# A nanobody interface on a bacterial FeoA-like protein

The surface covered by this nanobody spanned two helical segments, neighboring strands and a loop bearing hydrophobic side chains. It belonged to a bacterial ferrous iron transporter FeoA-like domain-containing protein. All structures and effects on binding described here were computed, not measured.

Target sequence: MEERISLTEMNANEFGKVVELIGGHGMVKSLENMGIRIGTEIRKVSQQLMGGPVIVSQGNTRVAIGYGMAKRIIIEVKK

Starting nanobody: QVQLQESGGGLVQAGGSLRLSCAASGRTFSLFSMGWFRQAPGTEREFVAAIYIRSGRTYYADSVKGRFTISIDKAKNTVYLQMNSLKPEDTAVYYCAADEPGSPKDTVDYWGQGTQVTVSS

Predicted complex (target, then binder):
């Protein structure tokens, strides 16, 4: 069974797929420049601290995402 | 607009317990997460605990894991921090914090006024 949560809610080392980006053109473009788009599979690297940046891995690459943007990235995770 | 009001702080001996409350008022239906930070004089404000309202997921700073428990009463829009086995190092002003899902800010959206917790040895 799948669950849809914000990127900020992912546990450390949890895997998920980006299913929604809640934001305007600028946010979408910034994420695309970092390799993040609908369908991208990621692993949460950092433990989420409220208000802190989120580190994810995409393949062998680590990406730092600001907290505001991370709140608006919706991830599908498995139970 | 959301306002946050902390209560429950005070003076307690080491090894003791306190329960902090944070009541949220205003447009609380849109809140995404609530949590607690603390700040001792001369230090940076540090994360303590958070709860994500929809998923129920909770997170704790390593320094408080196993001693502190965050919980929420959604009907009252109130988050609680149960603090057990208190140490002098837990002495700080404790701030309630809350976020909205659509906020573009890289920081917490709303802060409370703070409540003092003092743990004597």
């Amino acid at each position: 069974m799948e669950e849809r949560i914000s990127l900020t809610e992912m546990n450390a080392n949890e895997f998920g797929k980006v299913v929604e980006l809640i934001g305007g053109h600028g946010m979408v473009k910034s994420l695309e420049n970092m390799g993040i788009r609908i369908g991208t599979e990621i692993r949460k690297v950092s433990q989420q601290l409220m208000g802190g940046p989120v580190i994810v891995s995409q393949g062998n690459t680590r990406v730092a995402i600001g907290y505001g943007m991370a709140k608006r990235i919706i991830i599908e995770v498995k139970k | 607009q959301v306002q946050l009001q902390e209560s429950g702080g005070g003076l307690v001996q080491a090894g003791g317990s306190l329960r902090l409350s944070c009541a949220a008022s205003g447009r609380t239906f849109s809140l995404f997460s609530m949590g607690w930070f603390r700040q001792a004089p001369g230090t940076e404000r540090e994360f303590v605990a958070a709860i994500y309202i929809r998923s129920g997921r909770t997170y704790y700073a390593d320094s408080v894991k196993g001693r502190f428990t965050i919980s929420i009463d959604k009907a009252k829009n109130t988050v609680y921090l149960q603090m057990n086995s208190l140490k002098p190092e837990d002495t700080a002003v404790y701030y309630c914090a809350a976020d909205e899902p659509g906020s573009p800010k890289d920081t917490v959206d709303y802060w409370g006024q703070g409540t003092q917790v003092t743990v004597s040895s």

Numbering runs sequentially along each chain, not by an antibody scheme. Target residues are labeled as such, and all others are the binder's. Each step started from the best design so far, and its mutations were carried forward only where stated.

## CDR2 and CDR3 along the helices

Step 1 combined R57L and K105I. R57 had formed salt bridges with target E3 and E14 and both packed against and hydrogen-bonded to target E9; K105 had shared a backbone hydrogen bond with target G68. The result was a large predicted loss, with no reliable binding geometry. Removing a positive charge from an acidic patch was a plausible cause, though neither mutation was tested alone.

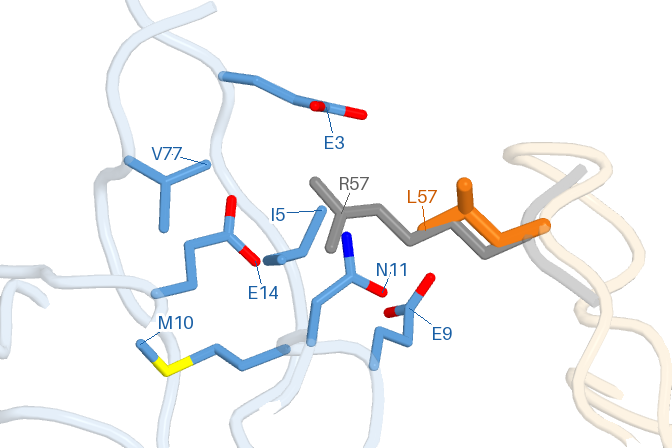
R57L overlaid on the earlier pose, with the old side chain gray, the new one orange, and target E3, E9 and E14 among the residues in blue. Each close-up shows one of several predicted models, with close polar atoms joined by dashes; a bond that most other predictions lack is treated as absent in the text.

Step 2 paired Y52A with D106E. Y52 had rested on target T8 and E9, hydrogen-bonding to the former's backbone, while D106 had bonded to the backbone of target G68. Predicted affinity decreased, and the binder's placement became uncertain. Lost ring packing or an overlong acidic side chain could have been responsible.

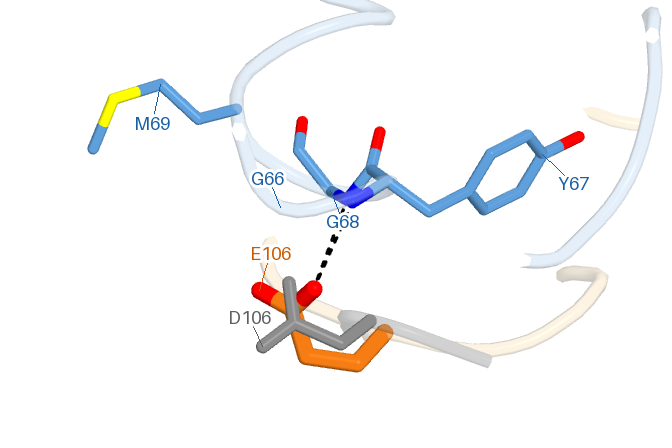
D106E beside target G66, Y67, G68 and M69.

Step 3 introduced D99E and P101D. D99 had hydrogen-bonded to and packed against target Y67, and P101 had grazed target K71 and R72. The pair was computed to be unfavorable. No dependable pose emerged to explain why, but adding an acid near those basic residues was evidently not enough.

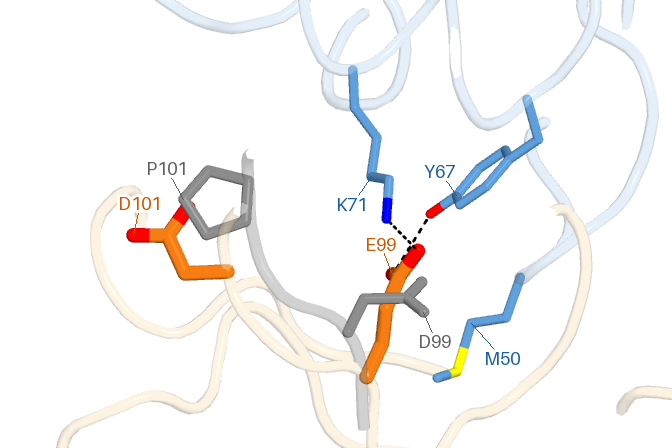
D99E and P101D with target M50, Y67 and K71.

Step 4 made T107S, at a residue that had only brushed target Y67. Predicted affinity was essentially unchanged. Serine made no lasting contact, and Y52 lost its bond to the backbone of target T8, suggesting that neither that bond nor the threonine methyl mattered much.

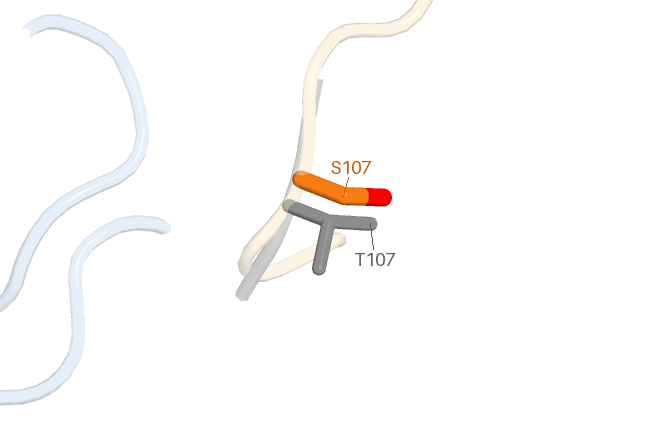
T107S, with no target residue near enough to draw.

## CDR2 and the hydrophobic loop

Step 5 joined A50K to S55H. A50 had packed against target M50, and S55 had hydrogen-bonded to target E9. The variant underperformed badly in silico and could not be placed with confidence. A long, charged lysine probably suited the methionine contact poorly, although histidine may also have disturbed the polar one.

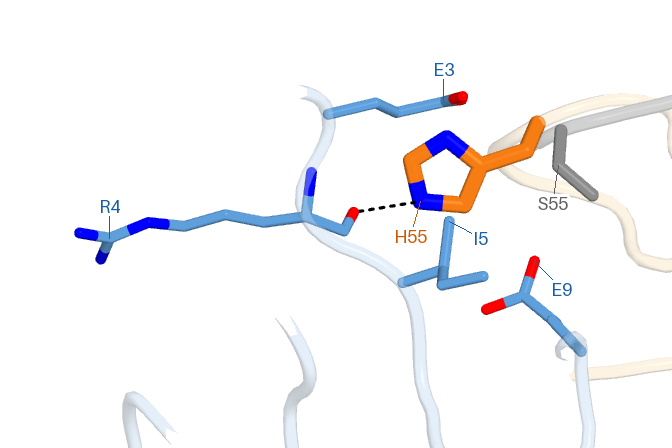
S55H near target E3, R4, I5 and E9.

In step 6, Y52P replaced the ring lying on target T8 and E9, and P101Y replaced the proline skirting target K71 and R72. The design came out about level by the score. P52 still packed against target E9 and Y101 just reached target I22, while Y59 lost its bond to target N11 and V108 its packing on target M50. Tyrosine 52 was thus replaceable in this pairing, perhaps through offsetting effects.

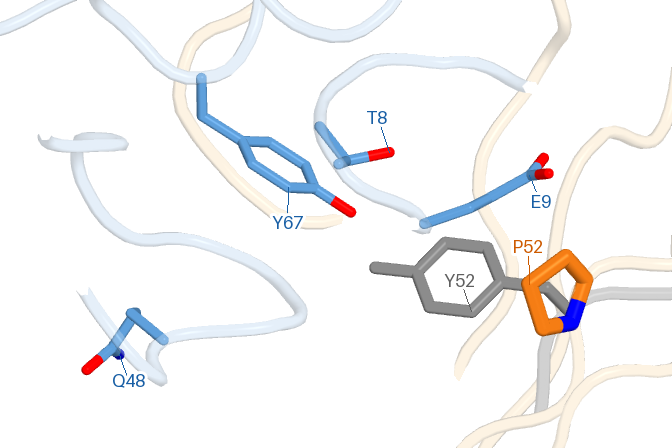
Y52P with target T8, E9, Q48 and Y67.

Step 7 made A50P and A98P, at alanines that had respectively packed against and lightly touched target M50. Predicted affinity decreased sharply, leaving no trustworthy pose. Proline restricts the backbone and removes an amide hydrogen, so either mutation may have distorted the surface receiving the methionine.

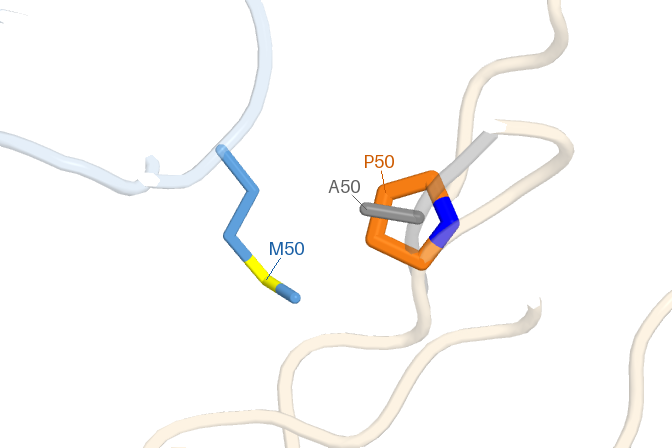
A50P beside target M50.

Step 8 combined Y52S, at the contact with target T8 and E9, and A97I, on the fringe of target M50. This was far inferior by the score, and the binding mode was unresolved. Serine may have offered too little packing, or isoleucine too much bulk.

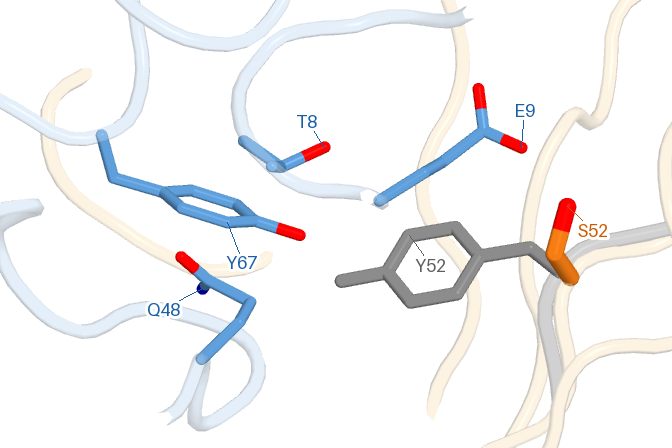
Y52S overlaid on the earlier pose, with target T8, E9, Q48 and Y67.

## The loops around target K71 and E9

Step 9 brought P101L and K105S. P101 had made only glancing contact with target K71 and R72, and the K105 backbone had bonded to target G68. The pair gave a predicted gain and was kept. L101 packed against target K71, S105 lay loosely nearby, and D106 gained hydrogen bonds to the backbones of target G52 and Y67. Leucine against the lysine's hydrocarbon stem and a reseated CDR3 could both have helped.

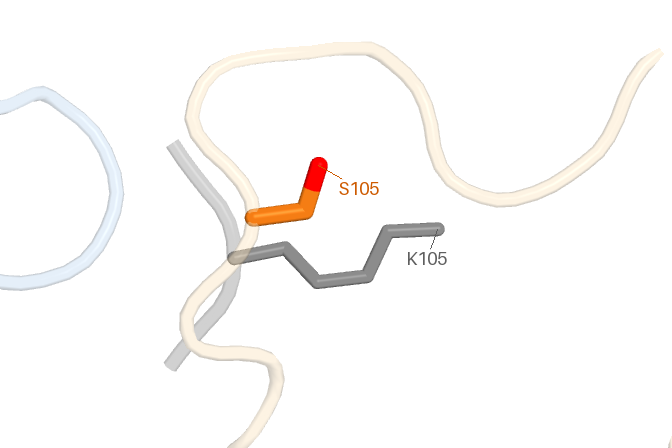
K105S, with no target residue within drawing range.

Step 10 made F32L alone, where the CDR1 phenylalanine had lain against target S6, E9 and K71. Predicted affinity increased, and the mutation was carried forward. Leucine retained the packing on target S6 and K71. The smaller, still hydrophobic side chain presumably fitted between these polar residues more easily than a rigid ring.

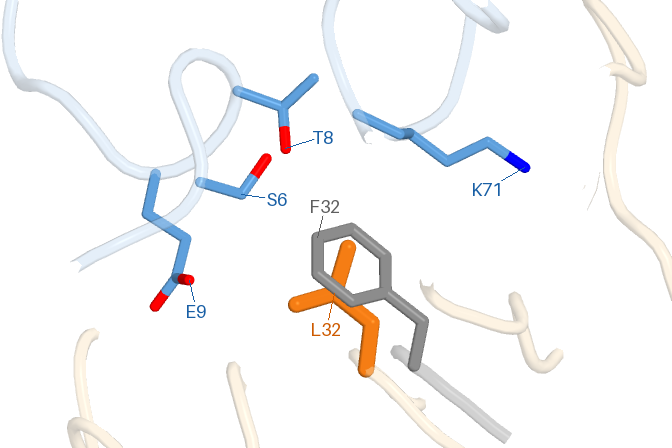
F32L among target S6, T8, E9 and K71.

Step 11 paired S55N with G102E. S55 had hydrogen-bonded to target E9, and G102 had scarcely met target R72. The change was computed to be strongly unfavorable. Both contacts persisted, and L32 merely traded packing on target S6 for target E9, so the contacts did not explain the loss.

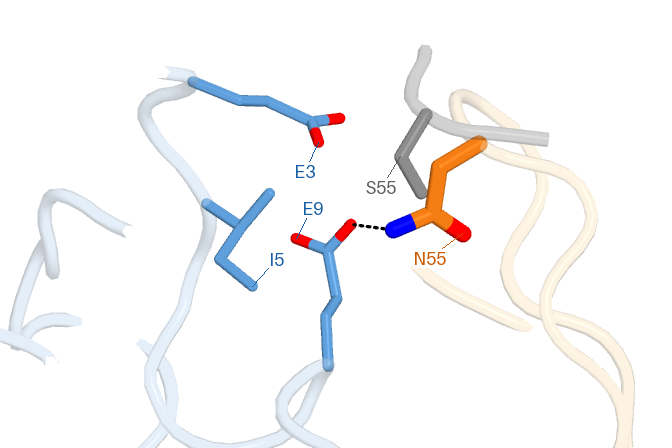
S55N near target E3, I5 and E9.

Step 12 introduced Y52R and D106W. Y52 had bonded to target T8 and packed against it and target E9; D106 had bonded to the backbones of target Y67 and G68. A large predicted loss followed, without a credible pose. Aspartate suits the exposed amides at the start of a helix, a role tryptophan probably could not fill, though the arginine may have contributed.

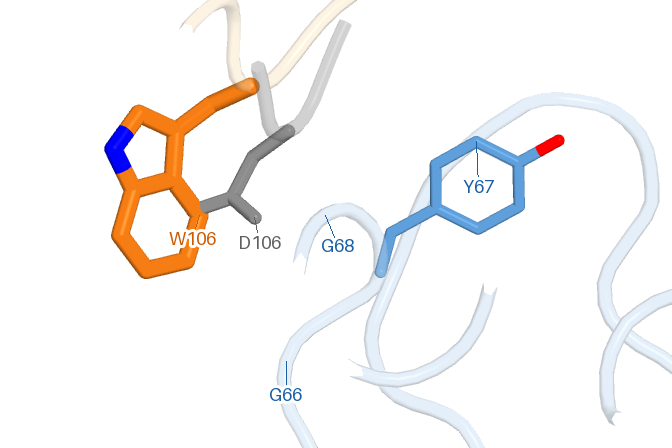
D106W overlaid on the earlier pose, with target G66, Y67 and G68.

## Target M50, Y67 and the neighboring polar surface

Step 13 made S33A and D99V. S33 had lightly touched target M50, and D99 had hydrogen-bonded to target Y67. The variant outperformed the best design so far in silico and replaced it. A33 remained marginal, while V99 gave up the hydrogen bond and packed against target M50. Exchanging a charge for a nonpolar group beside methionine seemed the likelier benefit, but it was not isolated.

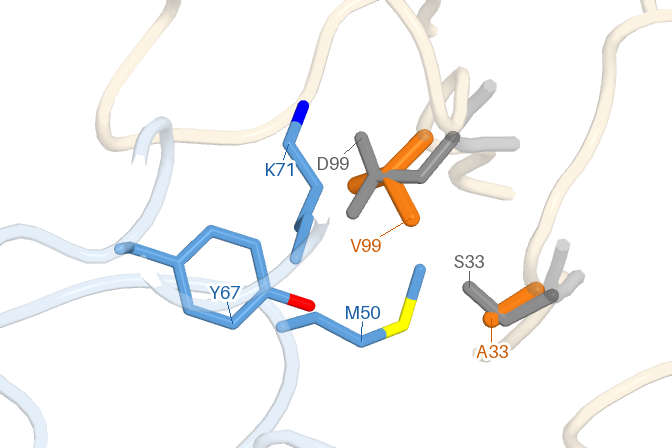
D99V and S33A with target M50, Y67 and K71.

Step 14 tested Y52N alone. By then, the tyrosine hydrogen-bonded to target T8 and Y67 and packed against target T8 and E9. Predicted affinity decreased steeply. Asparagine kept only the packing on target E9, and Y59 lost its bond to target N11. Proline had been tolerated with similar losses in a different sequence, so nonpolar character may have mattered more here than any particular bond.

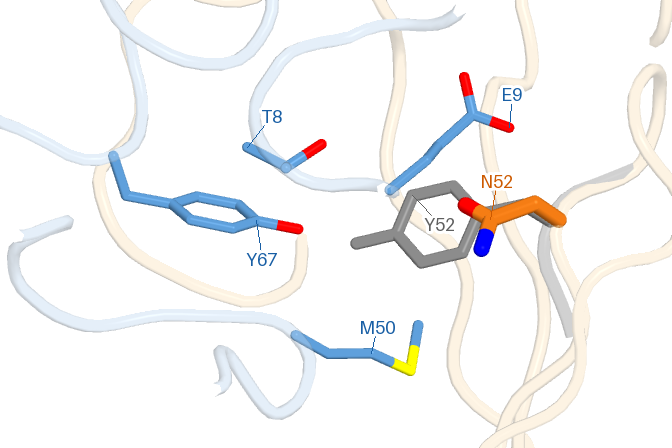
Y52N with target T8, E9, M50 and Y67.

Step 15 combined L32V and A97L. L32 had rested against target S6 and K71, while A97 had grazed target M50. The pair underperformed by a wide margin in silico, with no settled placement. Valine may have been too short, or leucine may have crowded position 97.

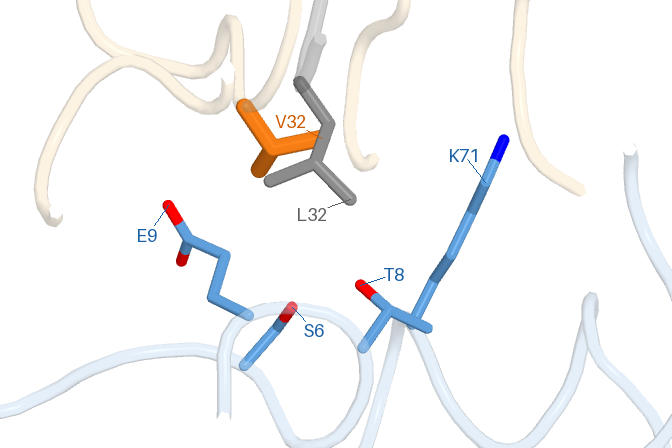
L32V among target S6, T8, E9 and K71.

In step 16, S55E altered a hydrogen-bond partner of target E9, and D109H altered the salt-bridge partner of target K71. This was computed to be highly unfavorable, and the pose was uncertain. Electrostatics offered a likely reason, since one mutation put acid beside acid and the other removed the lysine's countercharge.

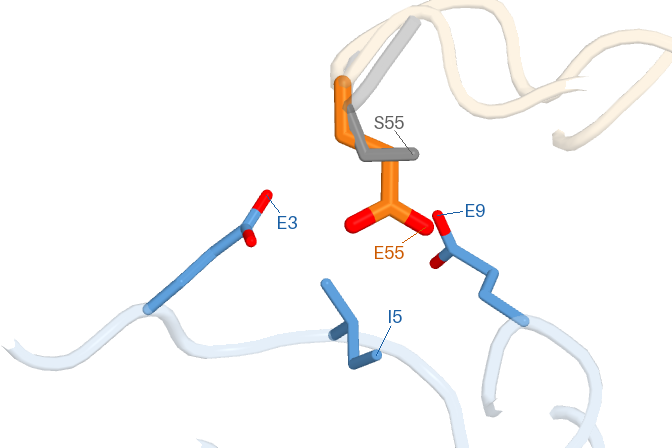
S55E overlaid on the earlier pose, with target E3, I5 and E9.

## The CDR3 tip and CDR1

Step 17 made V99M and S103I. V99 had packed against target M50, and the S103 backbone had bonded to target K71 and R72. The outcome was a large predicted loss. M99 packed against target M50 and Y67, but I103 kept only the bond to target K71. L101 also shifted from target K71 to target I22, and D106 lost its backbone bond with target G52. The added bulk may have displaced CDR3.

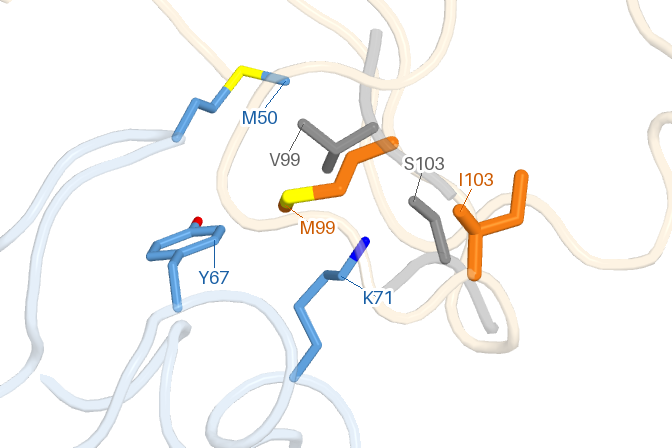
V99M and S103I with target M50, Y67 and K71.

Step 18 paired M34I with G102R, at residues in slight contact with target M50 and R72, respectively. The design was superior by the score, and both mutations were retained. I34 stayed peripheral, R102 packed against target I22, and L101 lost its packing on target K71. Arginine's long stem may have supplied useful nonpolar contact, though an internal effect of I34 remained possible.

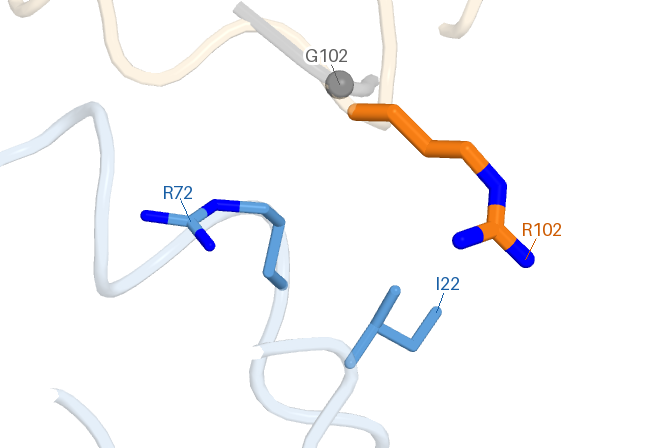
G102R beside target I22 and R72.

Step 19 introduced L32T and A97N. L32 had packed against target S6, E9 and K71, and A97 had sat at the edge of target M50. Predicted affinity decreased greatly, and no reliable complex emerged. Reduced packing at position 32 or a larger, polar group at position 97 could have accounted for it.

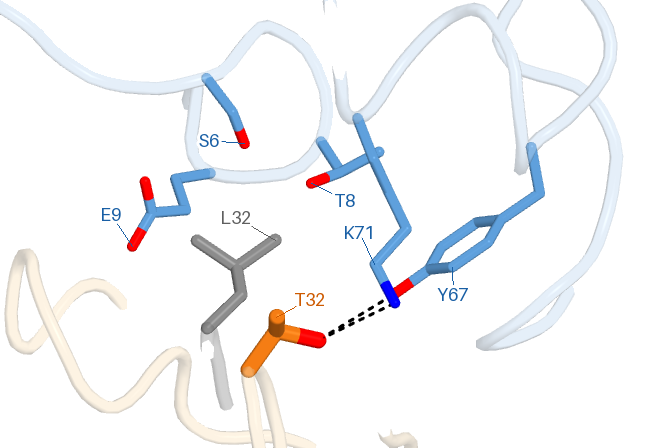
L32T among target S6, T8, E9, Y67 and K71.

## The interface as a whole

The best design overall came from step 18 and carried F32L, S33A, M34I, D99V, P101L, G102R and K105S. It showed a large predicted gain over the start, with a confidently modelled interface.

Final nanobody: QVQLQESGGGLVQAGGSLRLSCAASGRTFSLLAIGWFRQAPGTEREFVAAIYIRSGRTYYADSVKGRFTISIDKAKNTVYLQMNSLKPEDTAVYYCAAVELRSPSDTVDYWGQGTQVTVSS

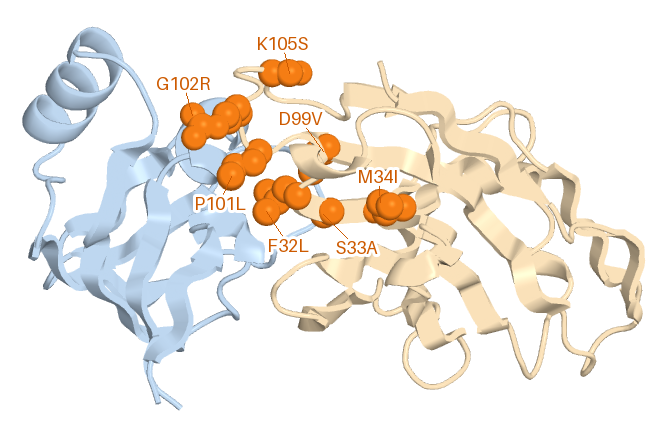
The final complex, with the target pale blue, the binder pale orange and side chains that differ from the start as orange spheres.

The predictions favored a nonpolar cradle for target L49 and M50, built from framework F37 and F47, a small A50 and a compact V99. Around the target's acidic patch, they favored a positive R57, hydrogen-bond donors at S55 and Y59, and packing from Y52. At the helix bearing target Y67, G68 and K71, the preferred design used D106 to bind the backbone, D109 to pair with the lysine and L32 to pack against it. CDR3 backbone bonds and the reach of R102 to target I22 completed the interface.

The predictions disfavored asparagine at position 52. Less certainly, because the mutations came in pairs, they also argued against removing the charges at 57, 106 or 109, enlarging A50, S55 or A97, and shortening L32.